User: I want to learn what makes an antibody better against one target, a DUF3775 domain-containing protein from Rhodobacterales. The binder is an Fv: a heavy chain variable domain (HC) and a light chain variable domain (LC).
Target sequence: MLDISLAKIVRVIALAREYGSDGVSTRRYISELNEDEQSSLVALMWVGRGSYAPDDIEEARRLAVAEHTAPTETYLGGEPQLADMLEDGLDAMEINVADAEDHLRERP
Starting design: VH: QVQLVQSGAEVKKPGASVKVSCKASGYTFTYRKIHWVRQAPGQGLEWMGEISFYDGKTNYNEKFNTRVTMTRDTSTSTVYMELSSLRSEDTAVYYCVLFLRSPYNELGAYWGQGTTVTVSS VL: DIQLTQSPSFLSASVGDRVTITCSASTSIRSLEWYQQKPGKAPKLLIYTISNLQSGVPSRFSGSGSGTEFTLTISSLQPEDFATYYCHQDYIRPSTFGQGTKLEIK

In silico complex, binder last:
């Protein structure tokens, strides 16, 4: 489904809330994620924004890769409500931050 | 520019089938879905289902699940909707629709011109 | 399935009037579109994701709402606004439309 661990999603949310979506720390963390992780963040944000249904997360992820026109940290950094949208995305996917289900692919 | 062009009007008898085509152009549709929506005379809009260009996966409105079949031909960027066991209440204008939901592009909705299907007893 | 119920189904108004059309969803949804349709034409997108104005749509159109209650507002009705209006959701399958609101000139 998503190719990013819950821990990494939560880290992006925390950075965005503390430093802003366009903050140096936030952008750096996002830029150091691999492409599968970055496309997963974008797709999750789109679900939280209401642009894609939760059931369409795989389609959204494929489009995030295929129609990508700017670095992911630049794109997400341009969204001042990034943290809220990511949280709304987790809620829409029915992912509990304290007790995550297998909606996310965990990295060892 | 995105364009959806549908096949021409059809007149059918009850019990027959109809197959409507929708040719998409002006965009790269590899990862997109085409939806089908119909509208009976003087009535509202009714979603019939969707098909993915990517893998041909379909999701049908349960109302039509046993009677509707959607297929696609990726080489021509064309989708087809076939409705079987036609009844008079299937008389409608049938639209193909692309709901463009790209975060990197302007959001939009692109509708075919519509195909009138008349089922007369 | 998500049922969308529009109110009113029929509305008569004069040029210059402010009109409001409501759409009630049977369960909470995060996204909703508004379409305008004129006779013999395909629907035209006005508002996407609840409150965003589609490119090329006049600013007199606006959308608002959250949860289960949504509105389309036309701040000063123009002659070209007489049409049928539909709310639409494609957030949860099956995709559904409201029954429509026909707006006529008084």
């Amino acid at each position: 489904m998503l190719d990013i661990s819950l821990a990494k999603i939560v880290r992006v949310i925390a950075l965005a809330r503390e430093y802003g979506s366009d903050g140096v720390s936030t952008r750096r963390y996002i830029s150091e994620l691999n492409e599968d992780e970055q496309s997963s963040l974008v797709a999750l944000m789109w679900v939280g924004r209401g642009s894609y249904a939760p059931d369409d997360i795989e389609e959204a992820r494929r489009l995030a890769v295929a129609e990508h026109t700017a670095p992911t940290e630049t794109y997400l950094g341009g969204e001042p409500q990034l943290a809220d949208m990511l949280e709304d995305g987790l809620d829409a996917m029915e992912i509990n931050v304290a007790d995550a289900e297998d909606h996310l692919r965990e990295r060892p | 520019q995105v364009q959806l062009v549908q096949s021409g009007a059809e007149v059918k008898k009850p019990g027959a089938s109809v197959k409507v085509s929708c040719k998409a152009s002006g965009y790269t549709f590899t990862y997109r879905k085409i939806h089908w929506v119909r509208q009976a005379p003087g009535q509202g809009l009714e979603w019939m289902g969707e098909i993915s260009f990517y893998d041909g996966k379909t999701n049908y409105n349960e109302k039509f699940n046993t009677r509707v079949t959607m297929t696609r031909d990726t080489s021509t960027s064309t989708v087809y909707m076939e409705l079987s066991s036609l009844r008079s209440e299937d008389t409608a204008v049938y639209y193909c629709v692309l709901f463009l939901r790209s975060p990197y592009n302007e959001l939009g909705a692109y509708w075919g011109q519509g195909t009138t299907v008349t089922v007369s007893s | 399935d998500i049922q969308l119920t529009q109110s009113p189904s029929f509305l008569s108004a004069s040029v210059g009037d402010r009109v409001t059309i409501t759409c009630s969803a049977s369960t909470s949804i995060r996204s909703l579109e508004w379409y305008q349709q004129k006779p013999g034409k395909a629907p035209k997108l006005l508002i996407y994701t609840i409150s965003n104005l589609q490119s090329g749509v006049p600013s007199r159109f606006s959308g608002s709402g959250s949860g289960t209650e949504f509105t389309l507002t036309i701040s000063s009705l123009q002659p070209e606004d007489f049409a049928t209006y539909y709310c639409h959701q494609d957030y949860i399958r099956p995709s559904t439309f409201g029954q429509g609101t026909k707006l006529e000139i008084k």
How does the starting design sit on the target?

Reply: Everything here, structures and outcomes alike, is computed; none of it has been measured in a laboratory. Residues are counted straight along each chain, not by an antibody numbering scheme.

The antibody covers a surface made of helices and the loop around target residues 50 to 56. On the heavy chain, Y104 in CDR-H3 lies against target W46, A64, E67, H68 and Y75. P103 also touches W46, and R101 rests on Y52. In CDR-H1, Y31 covers R62, L63 and A66, R32 forms a salt bridge with E67, and K33 forms salt bridges with D56 and E59. Y54 in CDR-H2 lies on R62. E50, also in CDR-H2, sits near D56, where two negative charges should repel.

On the light chain, R30 in CDR-L1 pairs with target D91. In CDR-L3, Y91 rests on G50, Y52, A53 and P54, while R93 pairs with D56.

User: Start with a small change in CDR-L3, LC I92V. What does trimming that side chain do?

Reply: The I92V variant is predicted to bind about as well as the starting design, so it isn't carried forward by itself. I92 has no steady contact with the target, and neither does V92. Exchanging one small greasy residue for another at a spot that doesn't touch the target probably leaves little to gain or lose.

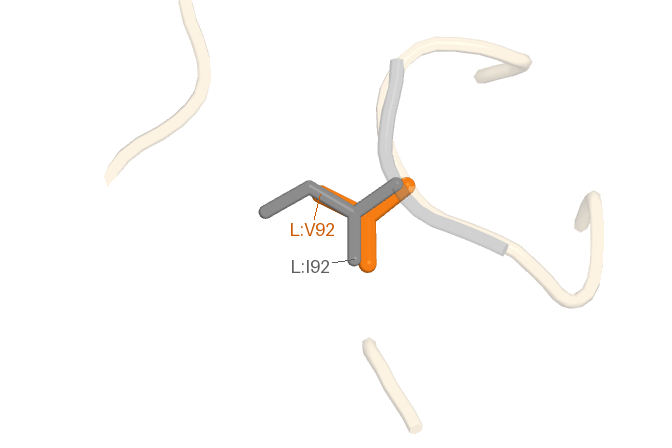
Close-up of LC I92V, with the old side chain in gray and the new one in orange; target residues would be blue, but none is close enough to be drawn. Here and below, any dashes link polar atoms that lie close in one sampled model; the description keeps to bonds found in a majority of the models.

User: Now two changes in CDR-H3 together, HC S102N and HC Y104T. The first enlarges a polar residue and the second replaces an aromatic one. How does the pair do?

Reply: This variant is predicted to bind worse, and the starting design remains the best design so far. Y104 touches five target residues, W46, A64, E67, H68 and Y75, whereas T104 has only a faint contact with E67. At the neighboring position, S102 hydrogen-bonds to E67, and N102 keeps only weak contact with E67 and R49. HC R101 also loses its place against Y52. Threonine is probably too small to cover what the tyrosine ring covered, though the two swaps can't be separated here.

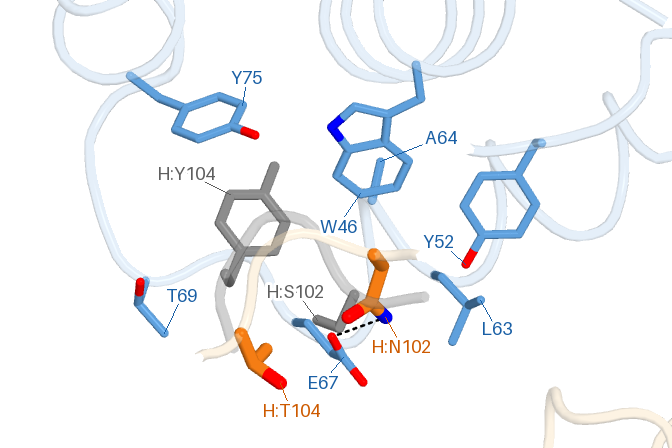
Close-up of HC S102N and HC Y104T, with target residues including W46, A64, E67 and Y75.

User: Moving to CDR-H1, what about HC Y31V, which trades an aromatic ring for a small branched side chain?

Reply: No real change is predicted for Y31V, so Y31 stays for now. V31 still touches the same three target residues as Y31: R62, L63 and A66. LC T49 also picks up a contact with G50. The likely reading is that this patch accepts a compact greasy side chain as readily as an aromatic one.

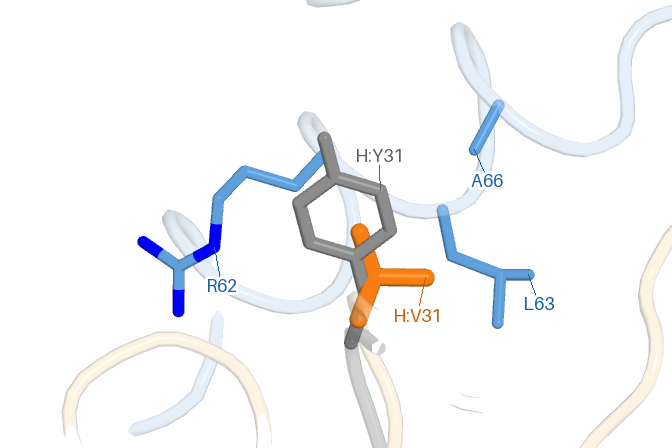
Close-up of HC Y31V beside target R62, L63 and A66.

User: Then try leucine at the same place, HC Y31L, along with LC I92V from before.

Reply: Together, these swaps are computed to be favorable, and both are carried forward. The best design so far now has L31 in the heavy chain and V92 in the light chain. L31 rests on target R62 and L63 but no longer on A66, and V92 still has no steady contact. The contact list is slightly shorter, so it doesn't explain the gain. I92V made no difference alone, which hints that leucine matters more, but Y31L wasn't tested by itself.

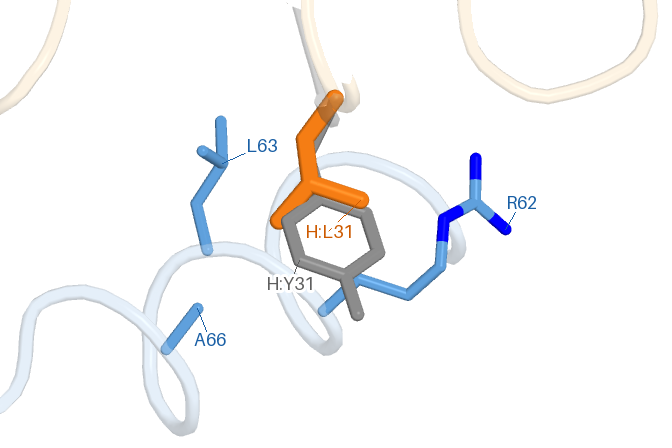
Close-up of HC Y31L beside target R62, L63 and A66.

User: Next is the aromatic residue in CDR-L3. What happens with LC Y91D, which puts a small acid there?

Reply: Y91D is predicted to destabilize the complex, and Y91 is kept. In the best design so far, Y91 lies against target G50, Y52, A53 and P54, and its side chain hydrogen-bonds to the backbone of V47. D91 retains only a slight contact with A53. There is some compensation: HC Y104 gains a hydrogen bond to the backbone of A64, and LC R30 gains two, to the backbones of V47 and Y52. R30 loses its salt bridge with D88, however. A short, charged side chain probably can't replace the broad surface of an aromatic ring on this loop.

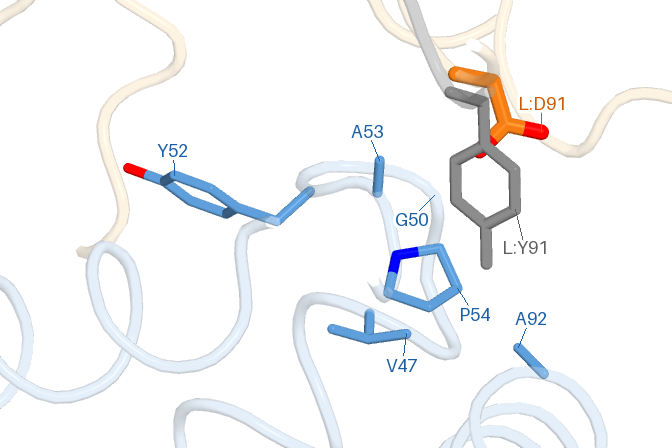
Close-up of LC Y91D, with target residues including V47, G50, Y52, A53 and P54.

User: Two arginines change in the next variant: HC R32Y in CDR-H1 and LC R30L in CDR-L1. Can the interface do without those charges?

Reply: The pair is predicted to bind worse, so both arginines stay. Y32 keeps the contact with target L63 and replaces the salt bridge to E67 with a hydrogen bond. The light chain changes more. R30 forms salt bridges with D88 and D91 and also touches A92, while L30 gives up all of that and rests on G48. Leucine has no charge to offer the two acids, which probably hurts, but this variant can't show how much each swap contributes.

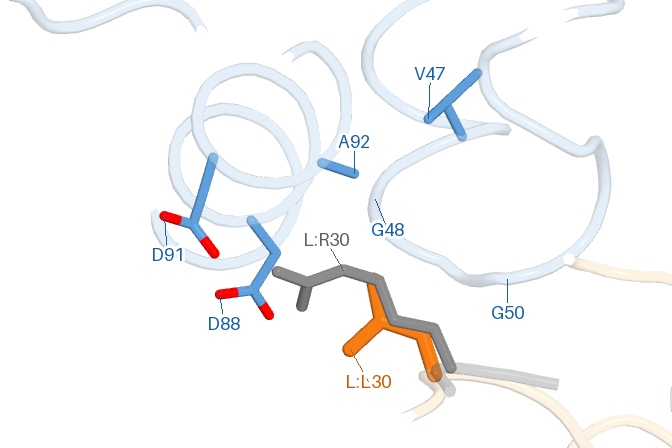
Close-up of LC R30L, with target residues including G48, D88, D91 and A92.

User: What if HC Y54D in CDR-H2 is combined with HC Y104F in CDR-H3? The aspartate could pair with target R62, and phenylalanine keeps the ring at 104.

Reply: That combination carries a large predicted loss, and neither swap is kept. D54 does form a salt bridge with R62, in place of the tyrosine's contact there. F104 touches the same five target residues as Y104. Elsewhere, HC K33 loses its contact with E59, and LC R93 loses a salt bridge with D55. A new charge pair evidently isn't enough to make this variant favorable in the predictions, but the contacts don't account for the size of the drop or say which swap causes it.

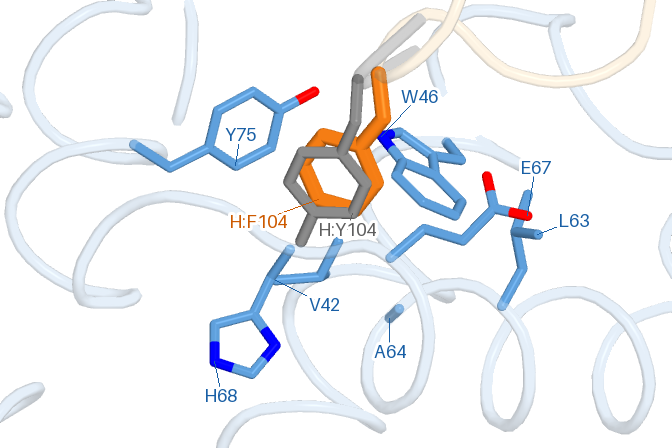
Close-up of HC Y104F, with target residues including W46, A64, E67, H68 and Y75.

User: Consider a larger ring at that H3 position, HC Y104W, together with a positive charge in CDR-L3, LC Y91K.

Reply: This one is computed to be strongly unfavorable, and the best design so far is unchanged. W104 still touches target W46, E67, H68 and Y75 but loses A64. K91 reaches S51, Y52 and A53, yet gives up G50, P54 and the hydrogen bond to the backbone of V47. LC R30 also loses its salt bridge with D88. Lysine lacks the flat aromatic face of tyrosine, a plausible part of the loss. Whether tryptophan at 104 is harmful in its own right stays open.

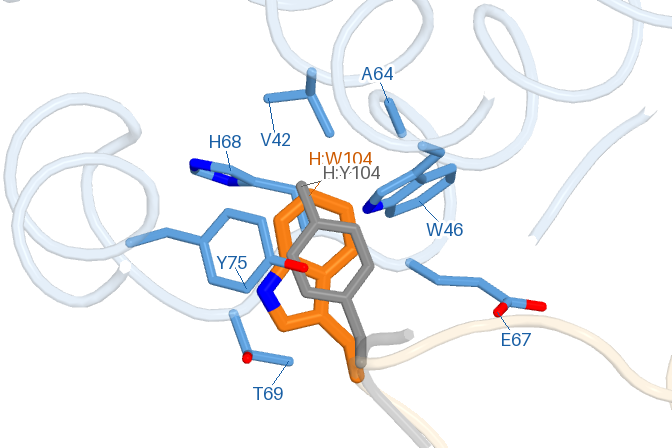
Close-up of HC Y104W, with target residues including W46, A64, E67, H68 and Y75.

User: And HC S102F, where a small polar residue in CDR-H3 becomes a large aromatic one?

Reply: S102F is predicted to be roughly neutral, so S102 remains. In the best design so far, S102 makes only slight contact with target Y52 and E67, and F102 keeps a slight contact with E67 alone. HC Y104 gains a hydrogen bond to the backbone of A64, without a clear overall benefit. The added ring finds no firm place on the target, which may be why its size brings nothing.

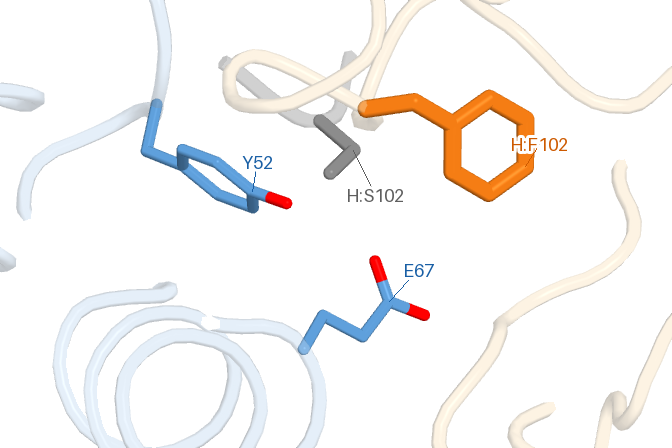
Close-up of HC S102F beside target Y52 and E67.

User: Back to CDR-L3, this time with a bigger aromatic residue: LC Y91W.

Reply: Y91W is predicted to stabilize the complex, and it joins the best design so far alongside HC L31 and LC V92. Y91 touched target G50, Y52, A53 and P54. W91 keeps all four and adds V47 and A92, at the cost of the hydrogen bond to the backbone of V47. This swap was made alone, so the predicted gain belongs to it. Tryptophan's larger aromatic surface probably more than makes up for the lost hydrogen bond.

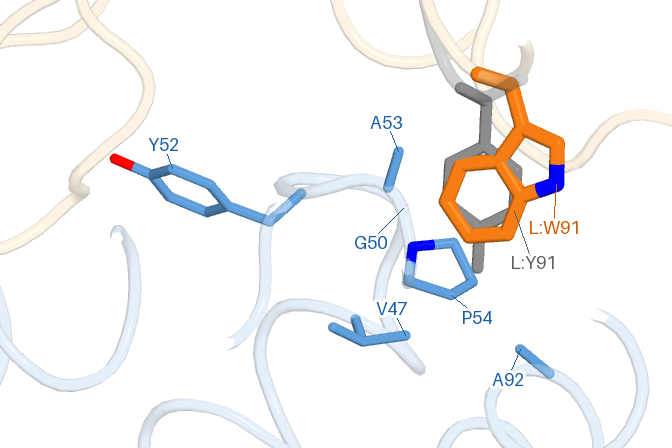
Close-up of LC Y91W, with target residues V47, G50, Y52, A53, P54 and A92.

User: Does HC R32 need its charge? The variant is HC R32Q, which is polar but neutral.

Reply: By prediction, R32Q performs about the same, and R32 stays in place. R32 touches target L63 and forms a salt bridge with E67, while Q32 has only weak contact with either residue. HC R101 gains a hydrogen bond to the backbone of S51, which may offset part of what is lost. The salt bridge at 32 therefore looks less important than its charges suggest.

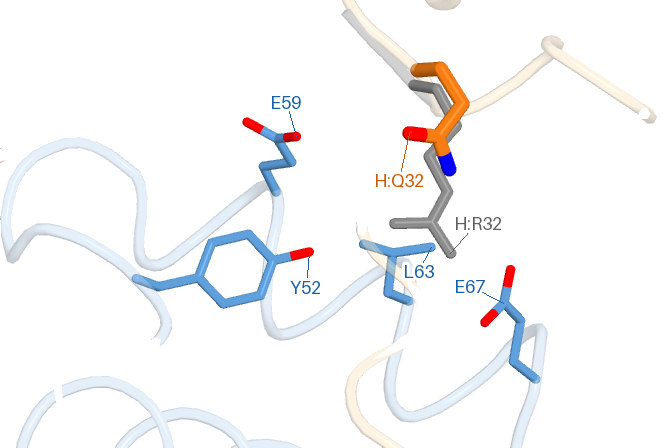
Close-up of HC R32Q, with target residues Y52, E59, L63 and E67.

User: Now two more in CDR-H3, HC R101K and HC L107D. One keeps a positive charge, and the other turns a greasy residue into an acid.

Reply: A predicted gain: both swaps are carried forward, joining HC L31, LC V92 and LC W91. R101 touched target S51 and Y52, and K101 keeps only Y52. Neither L107 nor D107 has a steady contact with the target. The new contacts come from their neighbor, HC P103, which now touches Y52 and makes a hydrogen bond from its own backbone to R49. A small shift in the loop might explain this, but the contacts don't show which swap is responsible.

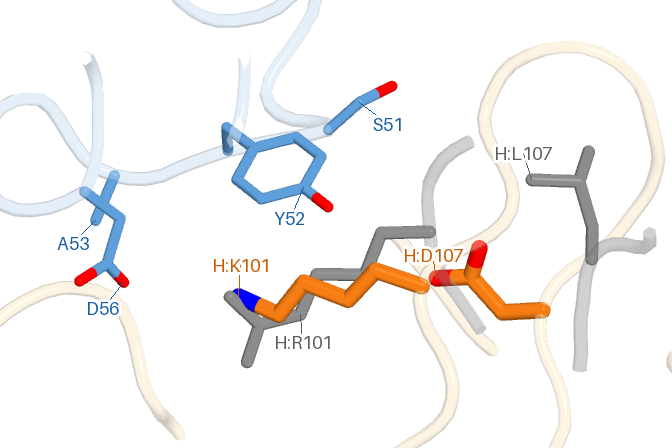
Close-up of HC R101K and HC L107D, with target residues S51, Y52, A53 and D56.

User: What about shrinking two tyrosines at once, with HC Y54V in CDR-H2 and HC Y104S in CDR-H3?

Reply: The variant is predicted to bind far worse, and both tyrosines are kept. V54 has only a faint contact with target R62. S104 has no steady contact at all, whereas Y104 covers W46, A64, E67, H68 and Y75 and hydrogen-bonds to the backbone of A64. The disruption spreads: HC Y27 loses its hydrogen bond to E67, HC L31 leaves R62, and HC P103 loses its bond to R49. Serine is probably far too small to fill the space left by tyrosine, though the Y54V swap may add to the damage.

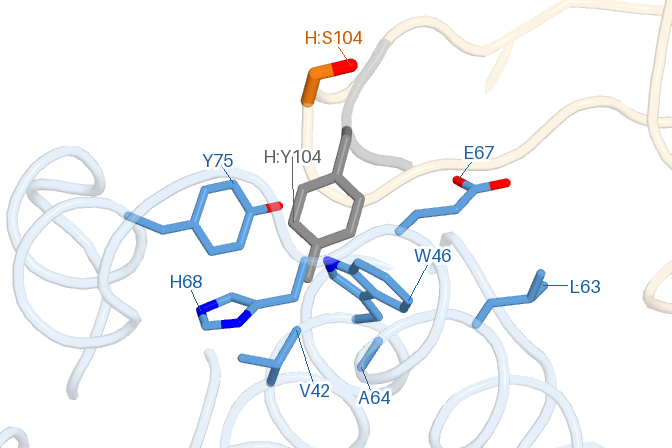
Close-up of HC Y104S, with target residues including W46, A64, E67, H68 and Y75.

User: Then take HC Y104F by itself, which removes only the tyrosine's hydroxyl group.

Reply: Alone, Y104F is computed to be unfavorable, so Y104 stays. F104 touches the same five target residues as Y104, but the hydrogen bond to the backbone of A64 is gone. HC K101 gains a backbone hydrogen bond to Y52, which doesn't rescue the variant. Since the ring is kept and only the hydroxyl is removed, the lost hydrogen bond is the likeliest reason.

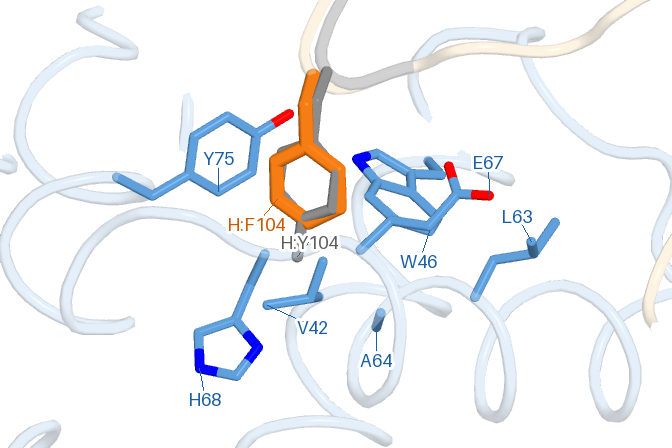
Close-up of HC Y104F as a single swap, with target residues including W46, A64, E67, H68 and Y75.

User: How about HC Y54R in CDR-H2 with LC R30Y in CDR-L1, so that one position gains a positive charge and the other loses one?

Reply: A large loss is predicted, and neither swap is adopted. R54 still touches target R62, but it places one positive charge near another. On the light chain, R30 forms a salt bridge with D91, touches D88 and A92, and hydrogen-bonds to the backbone of D88. Y30 keeps only a weak contact with D91. Both changes run against the local charges, a reasonable explanation for the drop, although their shares can't be divided.

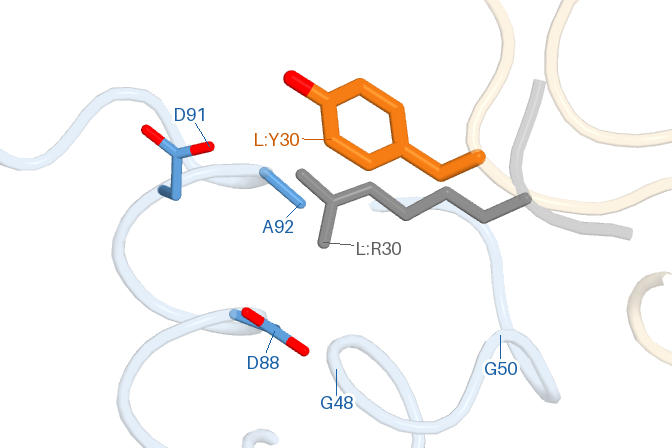
Close-up of LC R30Y, with target residues including G48, D88, D91 and A92.

User: Last pair: HC K33R in CDR-H1, which keeps the charge, and LC W91Y, which returns CDR-L3 to its original tyrosine.

Reply: The pair is predicted to bind worse, so K33 and W91 both remain. R33 keeps the salt bridge with target E59 but loses the one with D56. Y91 touches Y52, A53 and P54, giving up V47 and G50. LC R30 also loses its hydrogen bond to the backbone of D88. The smaller aromatic surface at LC 91 is a likely contributor, in line with the gain computed when tryptophan arrived, but K33R may matter too.

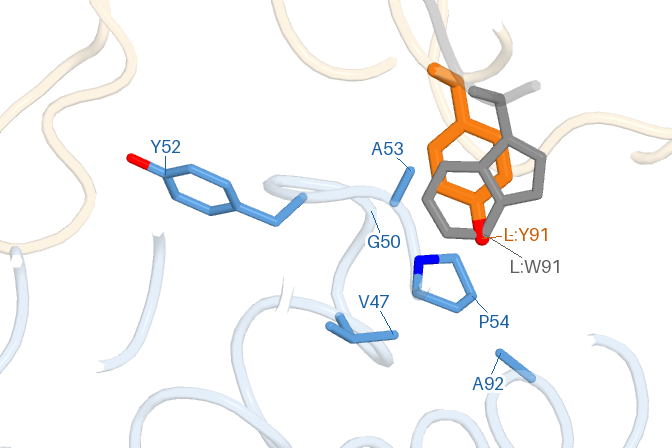
Close-up of LC W91Y, with target residues including V47, G50, Y52, A53 and P54.

User: So which design comes out on top, and what does it contain?

Reply: The overall best carries five swaps: HC Y31L, HC R101K, HC L107D, LC Y91W and LC I92V. It is predicted to bind far better than the starting design.
Final design: VH: QVQLVQSGAEVKKPGASVKVSCKASGYTFTLRKIHWVRQAPGQGLEWMGEISFYDGKTNYNEKFNTRVTMTRDTSTSTVYMELSSLRSEDTAVYYCVLFLKSPYNEDGAYWGQGTTVTVSS VL: DIQLTQSPSFLSASVGDRVTITCSASTSIRSLEWYQQKPGKAPKLLIYTISNLQSGVPSRFSGSGSGTEFTLTISSLQPEDFATYYCHQDWVRPSTFGQGTKLEIK

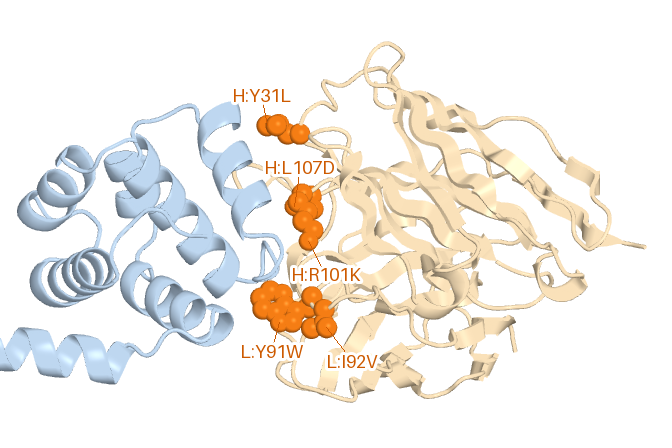
The whole final complex, with the target in pale blue, the binder in pale orange and the side chains that differ from the start as orange spheres.

User: What does this target want from a binder, then?

Reply: The predictions favor a tyrosine at HC 104 above all. It needs both its ring, to cover target W46, A64, E67, H68 and Y75, and its hydroxyl, since phenylalanine alone is predicted to be worse. Threonine, serine and tryptophan appeared only in losing pairs.

At LC 91, they favor a broad aromatic side chain against V47 and the loop from G50 to P54. Tryptophan is computed to beat tyrosine, and aspartate to be worse than either. Lysine also fell in a losing pair.

Around these two anchors, charge should match the target. LC R30 faces the acids D88 and D91, and both variants that replaced it with an uncharged residue lost, though each also changed something else. Lysine at HC 33 can pair with D56 and E59, and arginine there is unproven. At HC 54, tyrosine over R62 is the safer choice: aspartate, valine and arginine all came with large predicted losses, but always beside a second swap.

Other positions look more forgiving. HC 31 accepts a compact greasy residue, with leucine part of a favorable pair. HC 32 tolerates glutamine, and HC 102 tolerates phenylalanine. Lysine at HC 101 and aspartate at HC 107 are worth keeping as a pair, since their separate effects are unknown.

What to avoid, on these predictions, is shrinking the aromatic anchors, removing the positive charge facing D88 and D91, or trusting a new salt bridge to make up for lost contacts elsewhere.